# Fitting a minibinder to an acidic site on a DUF3846 protein

This site on the DUF3846 domain-containing protein from *Mammaliicoccus sciuri* mixes acidic side chains, hydrophobic patches and exposed backbone. A binder has to cover the greasy parts while compensating the polar groups for any water it displaces.

Target sequence: MTQVILYDNKTRTFSQVIIPQRDVPYEFMCELLNCEMIELVSLTNDIDIFVDENGLLKEFTDINVLQDLKTGFQHQMTGKMLFVTADEEDGSTVGLSDEQVKYIIDNVVIKTVPAHLFL

Starting minibinder, 71 residues: MTYEIEGGYRIRPTPLGKKYNVEVKLPKSDSWLPVALIPKEVVPEAIEILREEGPAGVIRFSRRVSELENQ

Predicted starting complex, target first:
């Protein structure tokens, strides 16, 4: 069983998604993010974030401002955000360890704000 | 600019152009999986690592580069 974390910008909530296999399939990630192409943003502690690659080209109503309070990392993204990692031995996209989940809970803050405040 | 590398790899700028995603073509698909994020300055080294060690090598490399950037 594999766990990943999904941030939903519309409800402003994190949720855990359990997958009955080791690898997180590409098509499943696109389904969760409701998009056809994804891009990767690296966080610390070997955690990666997938987002809609074309989110800025679509009509969006809000912007997520992510901050890692431990490292000071900050990034702005649109849409849903999927937290995963990669297996360093074979390069597969895989789910998060309990330690990585705890890191996100303890250190990651997301503020979702209306997009017009950035115009 | 996009760097196409033999073996089903490519390196493309992110939409904001500040960094690059390393991508692997999925078998029997037109889709590309991003596996690493790297600064532009290390793209030549990442290409060599992709050729010698594949995606796993570039993931390890990107994590090492990311740690140095976060110091």
């Amino acid at each position: 069983m594999t766990q990943v974390i999904l941030y939903d910008n519309k409800t402003r909530t994190f949720s855990q998604v359990i997958i009955p296999q080791r690898d997180v399939p590409y098509e499943f990630m696109c389904e969760l993010l409701n998009c056809e192409m994804i891009e990767l943003v690296s966080l610390t502690n070997d955690i990666d974030i997938f987002v809609d690659e074309n989110g800025l080209l679509k009509e969006f109503t809000d912007i997520n401002v992510l901050q890692d309070l431990k490292t000071g990392f900050q990034h702005q993204m649109t849409g849903k955000m999927l937290f995963v990692t990669a297996d360093e031995e074979d390069g597969s996209t895989v789910g998060l360890s309990d330690e990585q989940v705890k890191y996100i809970i303890d250190n990651v803050v997301i503020k979702t704000v209306p997009a017009h405040l950035f115009l | 600019m996009t760097y196409e590398i033999e073996g089903g790899y490519r390196i493309r700028p992110t939409p904001l152009g500040k960094k690059y995603n390393v991508e692997v073509k999925l078998p029997k698909s037109d889709s590309w999986l991003p596996v690493a994020l790297i600064p532009k300055e290390v793209v030549p080294e990442a290409i060599e690592i992709l050729r010698e060690e594949g995606p796993a090598g570039v993931i390890r490399f990107s994590r090492r580069v990311s740690e140095l950037e976060n110091q």

All structures and outcomes here come from a predictive model, so real binding may differ. Each candidate edits the current lead, initially the starting binder, and is compared with it.

## Proline 15 to threonine and serine 31 to methionine

The calculation strongly disfavors this candidate, which has no reliable placement. In the current lead, Pro15 rests against target Glu39 and Glu53, and Ser31 against target Tyr26. Losing proline may loosen its loop, but either edit could be responsible.

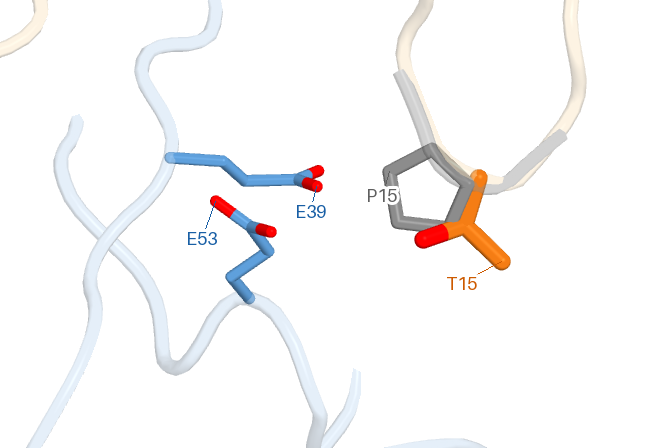
Proline 15 (gray) to threonine (orange), overlaid on the earlier pose, with target Glu39 and Glu53 (blue). In every panel, a dashed line is a polar contact in that particular model; only those that persist from model to model count as bonds in the text.

## Leucine 16 to methionine and valine 24 to lysine

This pair is strongly favored and becomes the current lead. Met16 touches target Leu56, as leucine does. Val24 has no lasting partner, whereas Lys24 hydrogen-bonds to the backbone of target Asp90. A long, positive side chain plausibly suits that acidic loop, although other contacts also shift and neither edit is tested alone.

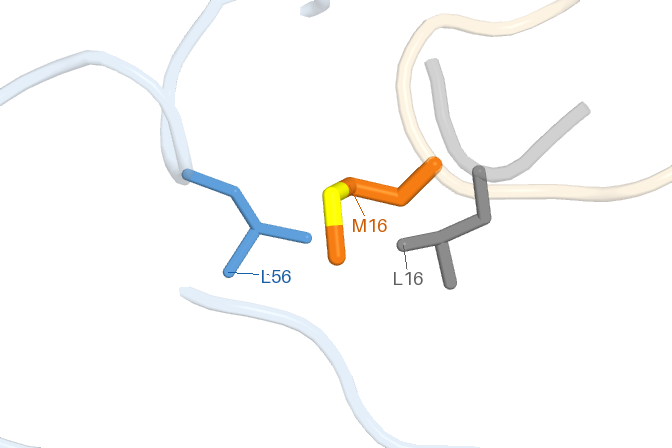
Leucine 16 to methionine, beside target Leu56.

## Proline 55 to alanine

Alanine is strongly disfavored. Pro55, in the binder's second helix, sits against target Asp90, while alanine only grazes target Gly91. The binder's Lys24 also loses its hydrogen bond, so despite gains farther along the helix, proline may be needed to align this region.

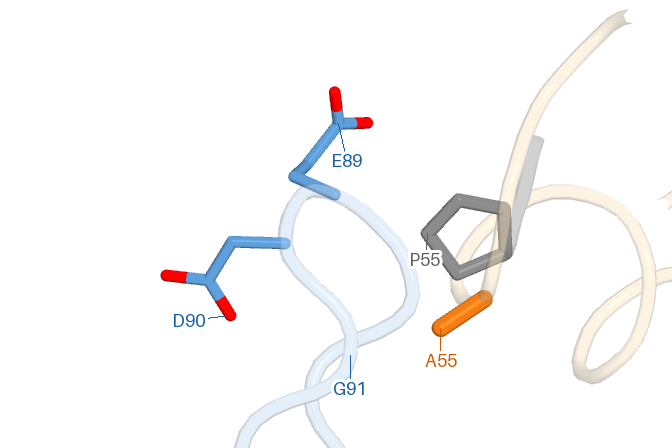
Proline 55 to alanine, near target Asp90 and Gly91.

## Arginine 12 to tyrosine

The calculation comes down heavily against tyrosine. Arg12, on the binder's second strand, forms a salt bridge with target Glu53. A neutral ring cannot replace that charge pair, which may explain why no dependable complex emerges.

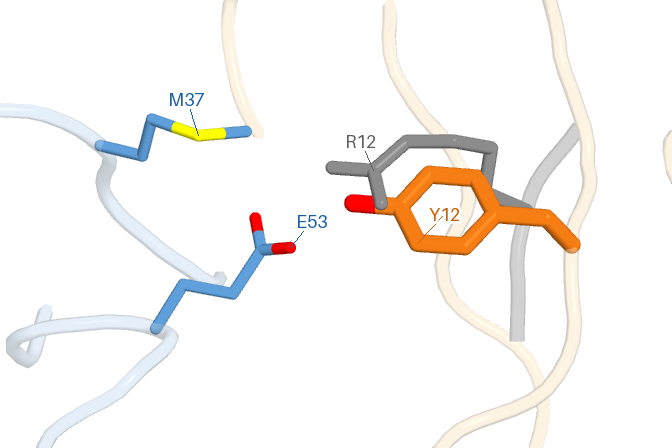
Arginine 12 to tyrosine, overlaid on the earlier pose, with target Met37 and Glu53.

## Arginine 12 to lysine and proline 55 to tyrosine

Together these edits are strongly disfavored. Lys12 keeps the salt bridge to target Glu53, and Tyr55 touches target Gly91 as well as Asp90. Binder Asn70 loses target Thr71, but the contacts do not explain so large a drop.

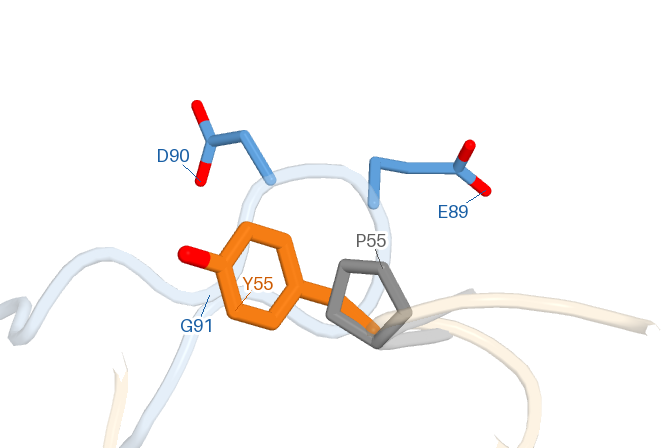
Proline 55 to tyrosine, near target Asp90 and Gly91.

## Valine 35 to isoleucine

Isoleucine is favored and joins the current lead. Both side chains lie against target Gly91 from the binder's fourth strand. The extra carbon may fill space better while preserving the branching that suits a strand, though no new partner appears.

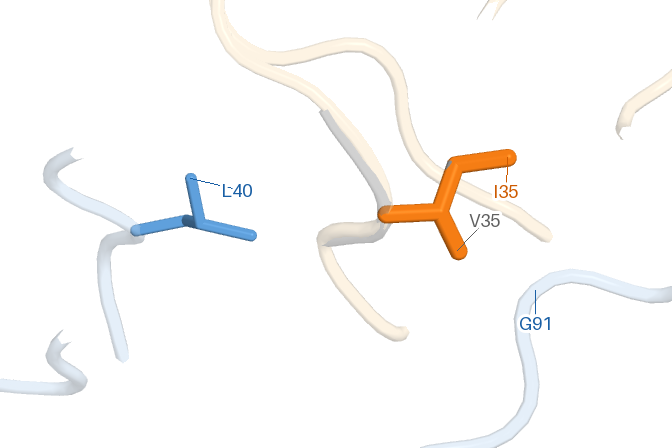
Valine 35 to isoleucine, with target Leu40 and Gly91.

## Arginine 63 to glutamate

This charge reversal is strongly disfavored and leaves the binder's placement uncertain. From the second helix, Arg63 forms salt bridges with target Asp46 and Glu88, and hydrogen-bonds to target Thr85 and the Ala86 backbone. Glutamate would likely repel both acids and cannot donate those bonds.

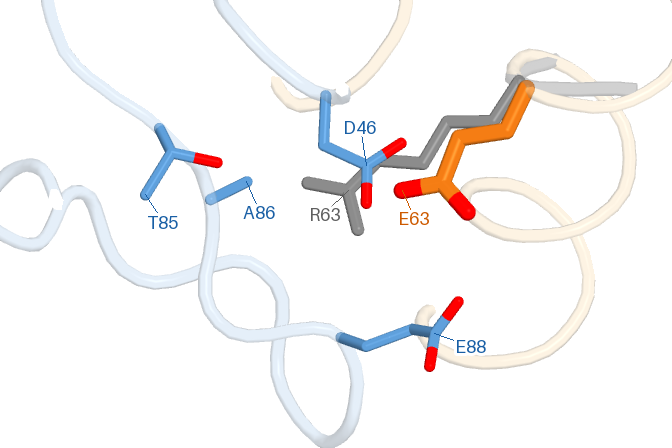
Arginine 63 to glutamate, overlaid on the earlier pose, with target Asp46 and Glu88.

## Asparagine 21 to histidine and arginine 63 to tyrosine

The calculation strongly disfavors the combination and cannot position it reliably. Asn21 hydrogen-bonds to the backbone of target Leu40, a geometry histidine may not match. Tyrosine removes the charge facing target Asp46 and Glu88. Either change could be costly.

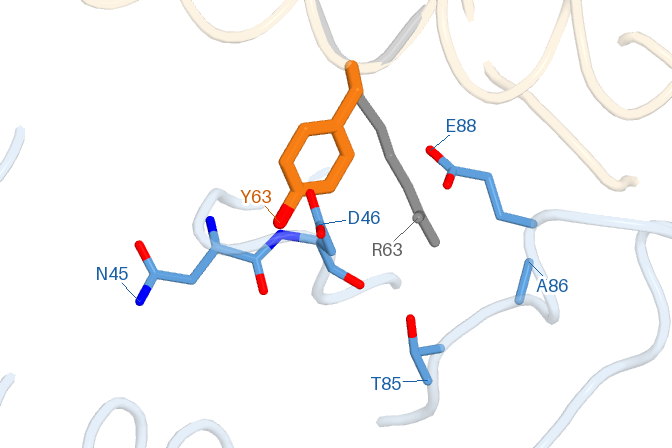
Arginine 63 to tyrosine, overlaid on the earlier pose, with target Asp46 and Glu88.

## Threonine 14 to valine and arginine 63 to serine

This candidate is also heavily disfavored, with no trustworthy arrangement. Valine roughly preserves the shape of Thr14, which touches target Glu39. Serine is short and neutral, so losing arginine's network is the likelier cause.

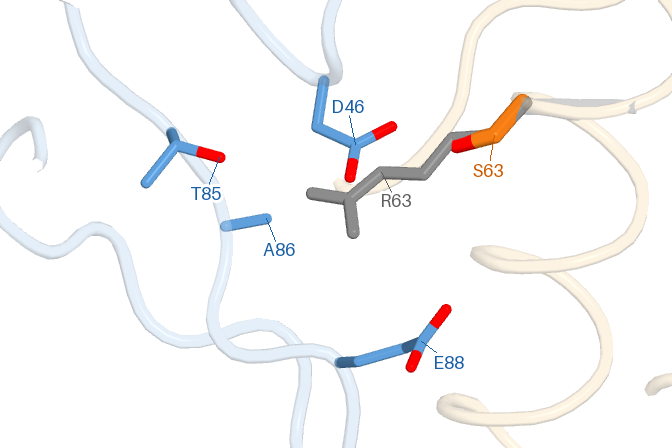
Arginine 63 to serine, overlaid on the earlier pose, with target Asp46 and Glu88.

## Leucine 26 to valine and proline 34 to valine

The two valines are disfavored by a wide margin, and their contacts are uncertain. In the current lead, Leu26 meets target Tyr26, and Pro34 nestles among target Ile38, Leu40 and Phe50. Both replacements are hydrophobic, suggesting that reach or shape matters at one position or both.

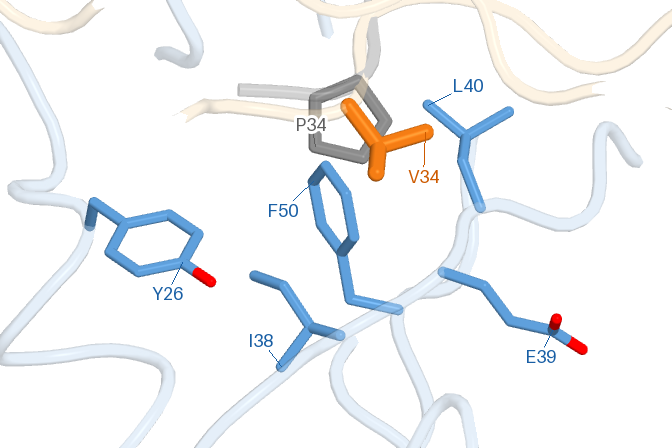
Proline 34 to valine, with target Ile38, Leu40 and Phe50.

## Methionine 16 to phenylalanine and isoleucine 59 to glutamate

The calculation strongly disfavors these edits and finds no convincing complex. Met16 only brushes target Leu56 in the current lead, while Ile59 leans on target Glu88. Glutamate there would put like charges together, though the rigid phenylalanine could also fit poorly.

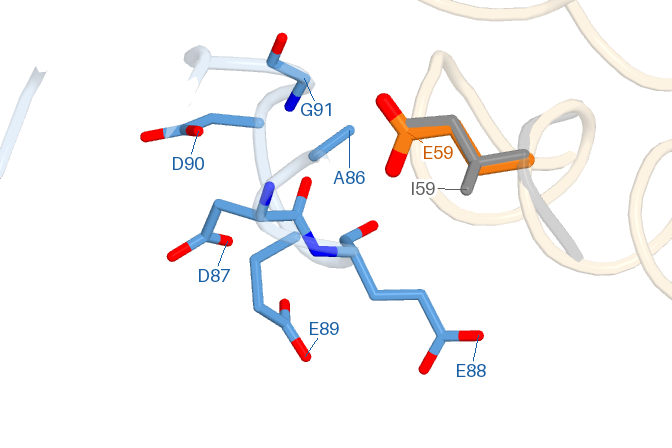
Isoleucine 59 to glutamate, overlaid on the earlier pose, with target Glu88, Glu89 and Asp90.

## Leucine 26 to asparagine and serine 31 to isoleucine

This pair is strongly disfavored. Ile31 keeps serine's contact with target Tyr26 and adds target Glu27, but Asn26 gives up leucine's hold on that tyrosine. Packing against target Leu40 and Ser42 also diminishes, and these losses may outweigh the gain.

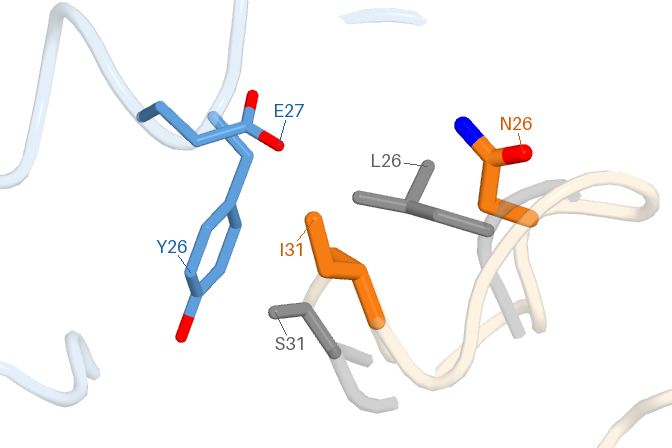
Leucine 26 to asparagine and serine 31 to isoleucine, with target Tyr26 and Glu27.

## Leucine 33 to isoleucine and isoleucine 35 to threonine

The calculation weighs heavily against this candidate. Binder position 33 moves from target Ser92 to target Tyr26 and Met29, while Thr35 only skims target Gly91 and nearby residues. Binder Lys24 and Pro55 both lose target Asp90, suggesting a poorer fit at the acidic loop despite new contacts elsewhere.

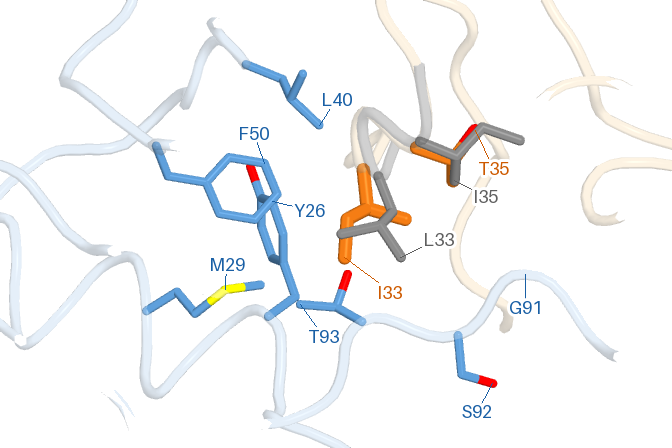
Leucine 33 to isoleucine and isoleucine 35 to threonine, with target Tyr26, Met29, Gly91 and Ser92.

## Proline 34 to isoleucine and valine 43 to isoleucine

These edits are strongly disfavored, and no reliable placement results. Val43, in the binder's first helix, has no regular target partner. Suspicion therefore falls on replacing Pro34 at the target's hydrophobic patch.

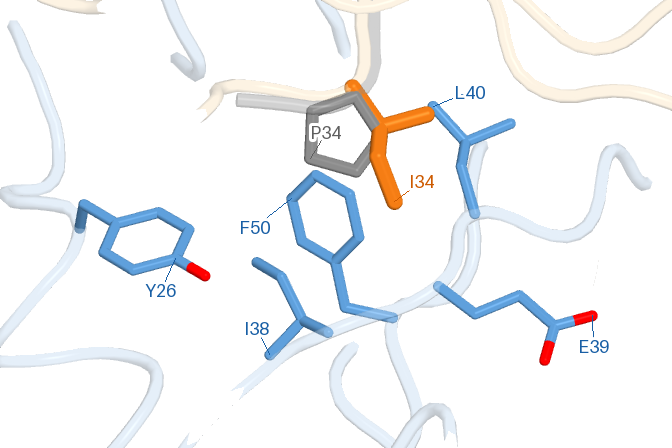
Proline 34 to isoleucine, overlaid on the earlier pose, with target Ile38, Leu40 and Phe50.

## Proline 34 to isoleucine alone

By itself, the edit is still strongly disfavored and enough to make the placement uncertain. Proline's compact ring and restricted backbone probably fit target Ile38, Leu40 and Phe50 in a way that branched side chains cannot.

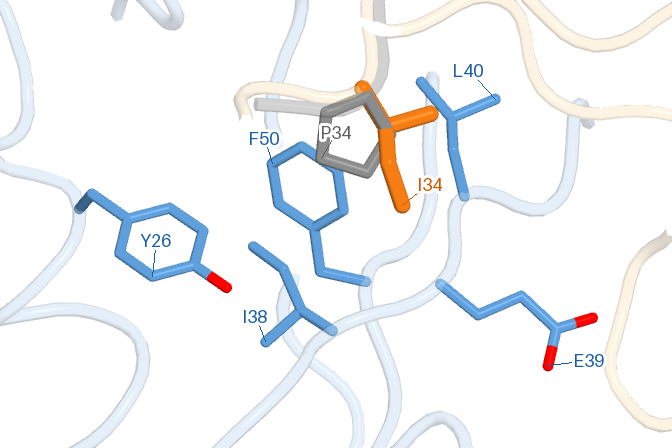
Proline 34 to isoleucine alone, overlaid on the earlier pose, with target Ile38, Leu40 and Phe50.

## Threonine 14 to isoleucine and arginine 60 to glutamate

The calculation strongly disfavors this pair, leaving its contacts unresolved. Isoleucine adds bulk where Thr14 meets target Glu39, and glutamate puts an acid where Arg60 rests on target Glu88. Crowding and repulsion are both plausible.

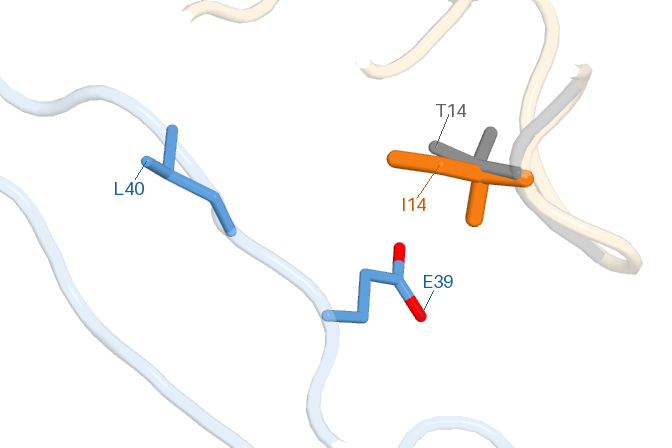
Threonine 14 to isoleucine, overlaid on the earlier pose, with target Glu39 and Leu40.

## Threonine 14 to alanine and leucine 37 to asparagine

This candidate is strongly favored, and both edits enter the current lead. Ala14 still touches target Glu39. Where Leu37 lies against target Val41 and Ser42, Asn37 meets target Leu40 and Ser42 and hydrogen-bonds to the latter's backbone. Binder Met16 gains a backbone hydrogen bond with target Glu39, plus packing against target Val51 and Gly55. Less bulk and a new polar partner may let the binder settle closer, but the two contributions cannot be separated.

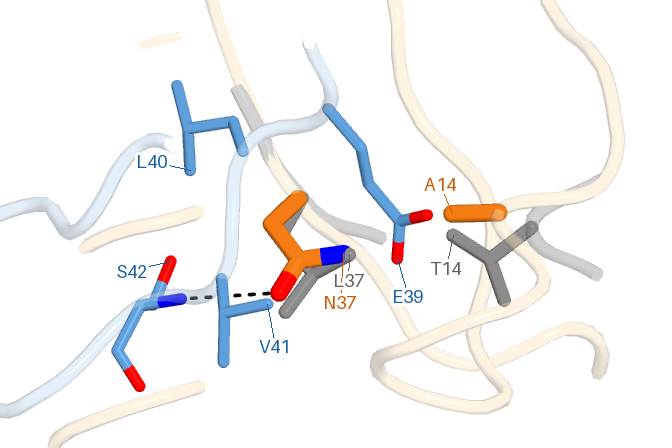
Threonine 14 to alanine and leucine 37 to asparagine, with target Glu39 through Ser42.

## What the target asks of a binder

The best design, strongly favored over the start, carries Ala14, Met16, Lys24, Ile35 and Asn37.

Final sequence: MTYEIEGGYRIRPAPMGKKYNVEKKLPKSDSWLPIANIPKEVVPEAIEILREEGPAGVIRFSRRVSELENQ

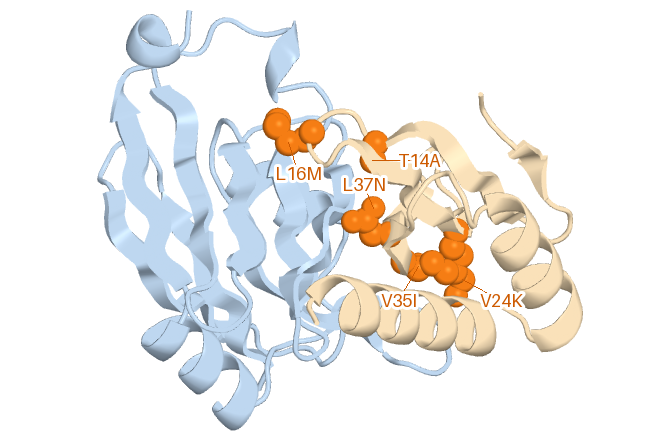
The final complex, with the target pale blue, the binder pale orange and side chains that differ from the start as orange spheres.

The predictions favor positive side chains facing the target's acids: Arg12 at target Glu53, Arg63 between target Asp46 and Glu88, and probably Lys24 beside target Asp90. They favor proline at binder positions 34 and 55, and isoleucine at 35 against target Gly91. Along the target's Glu39 to Ser42 strand, the preferred design combines a small Ala14 with backbone bonding by Met16, while Asn21 and Asn37 offer amides to the target's backbone.

The calculation argues against reversing the charge at binder position 63, putting tyrosine at 12, or replacing Pro34 or Pro55. With less certainty, because the edits come in pairs, it also disfavors acids at binder positions 59 and 60 and substitutes for Leu26 against target Tyr26.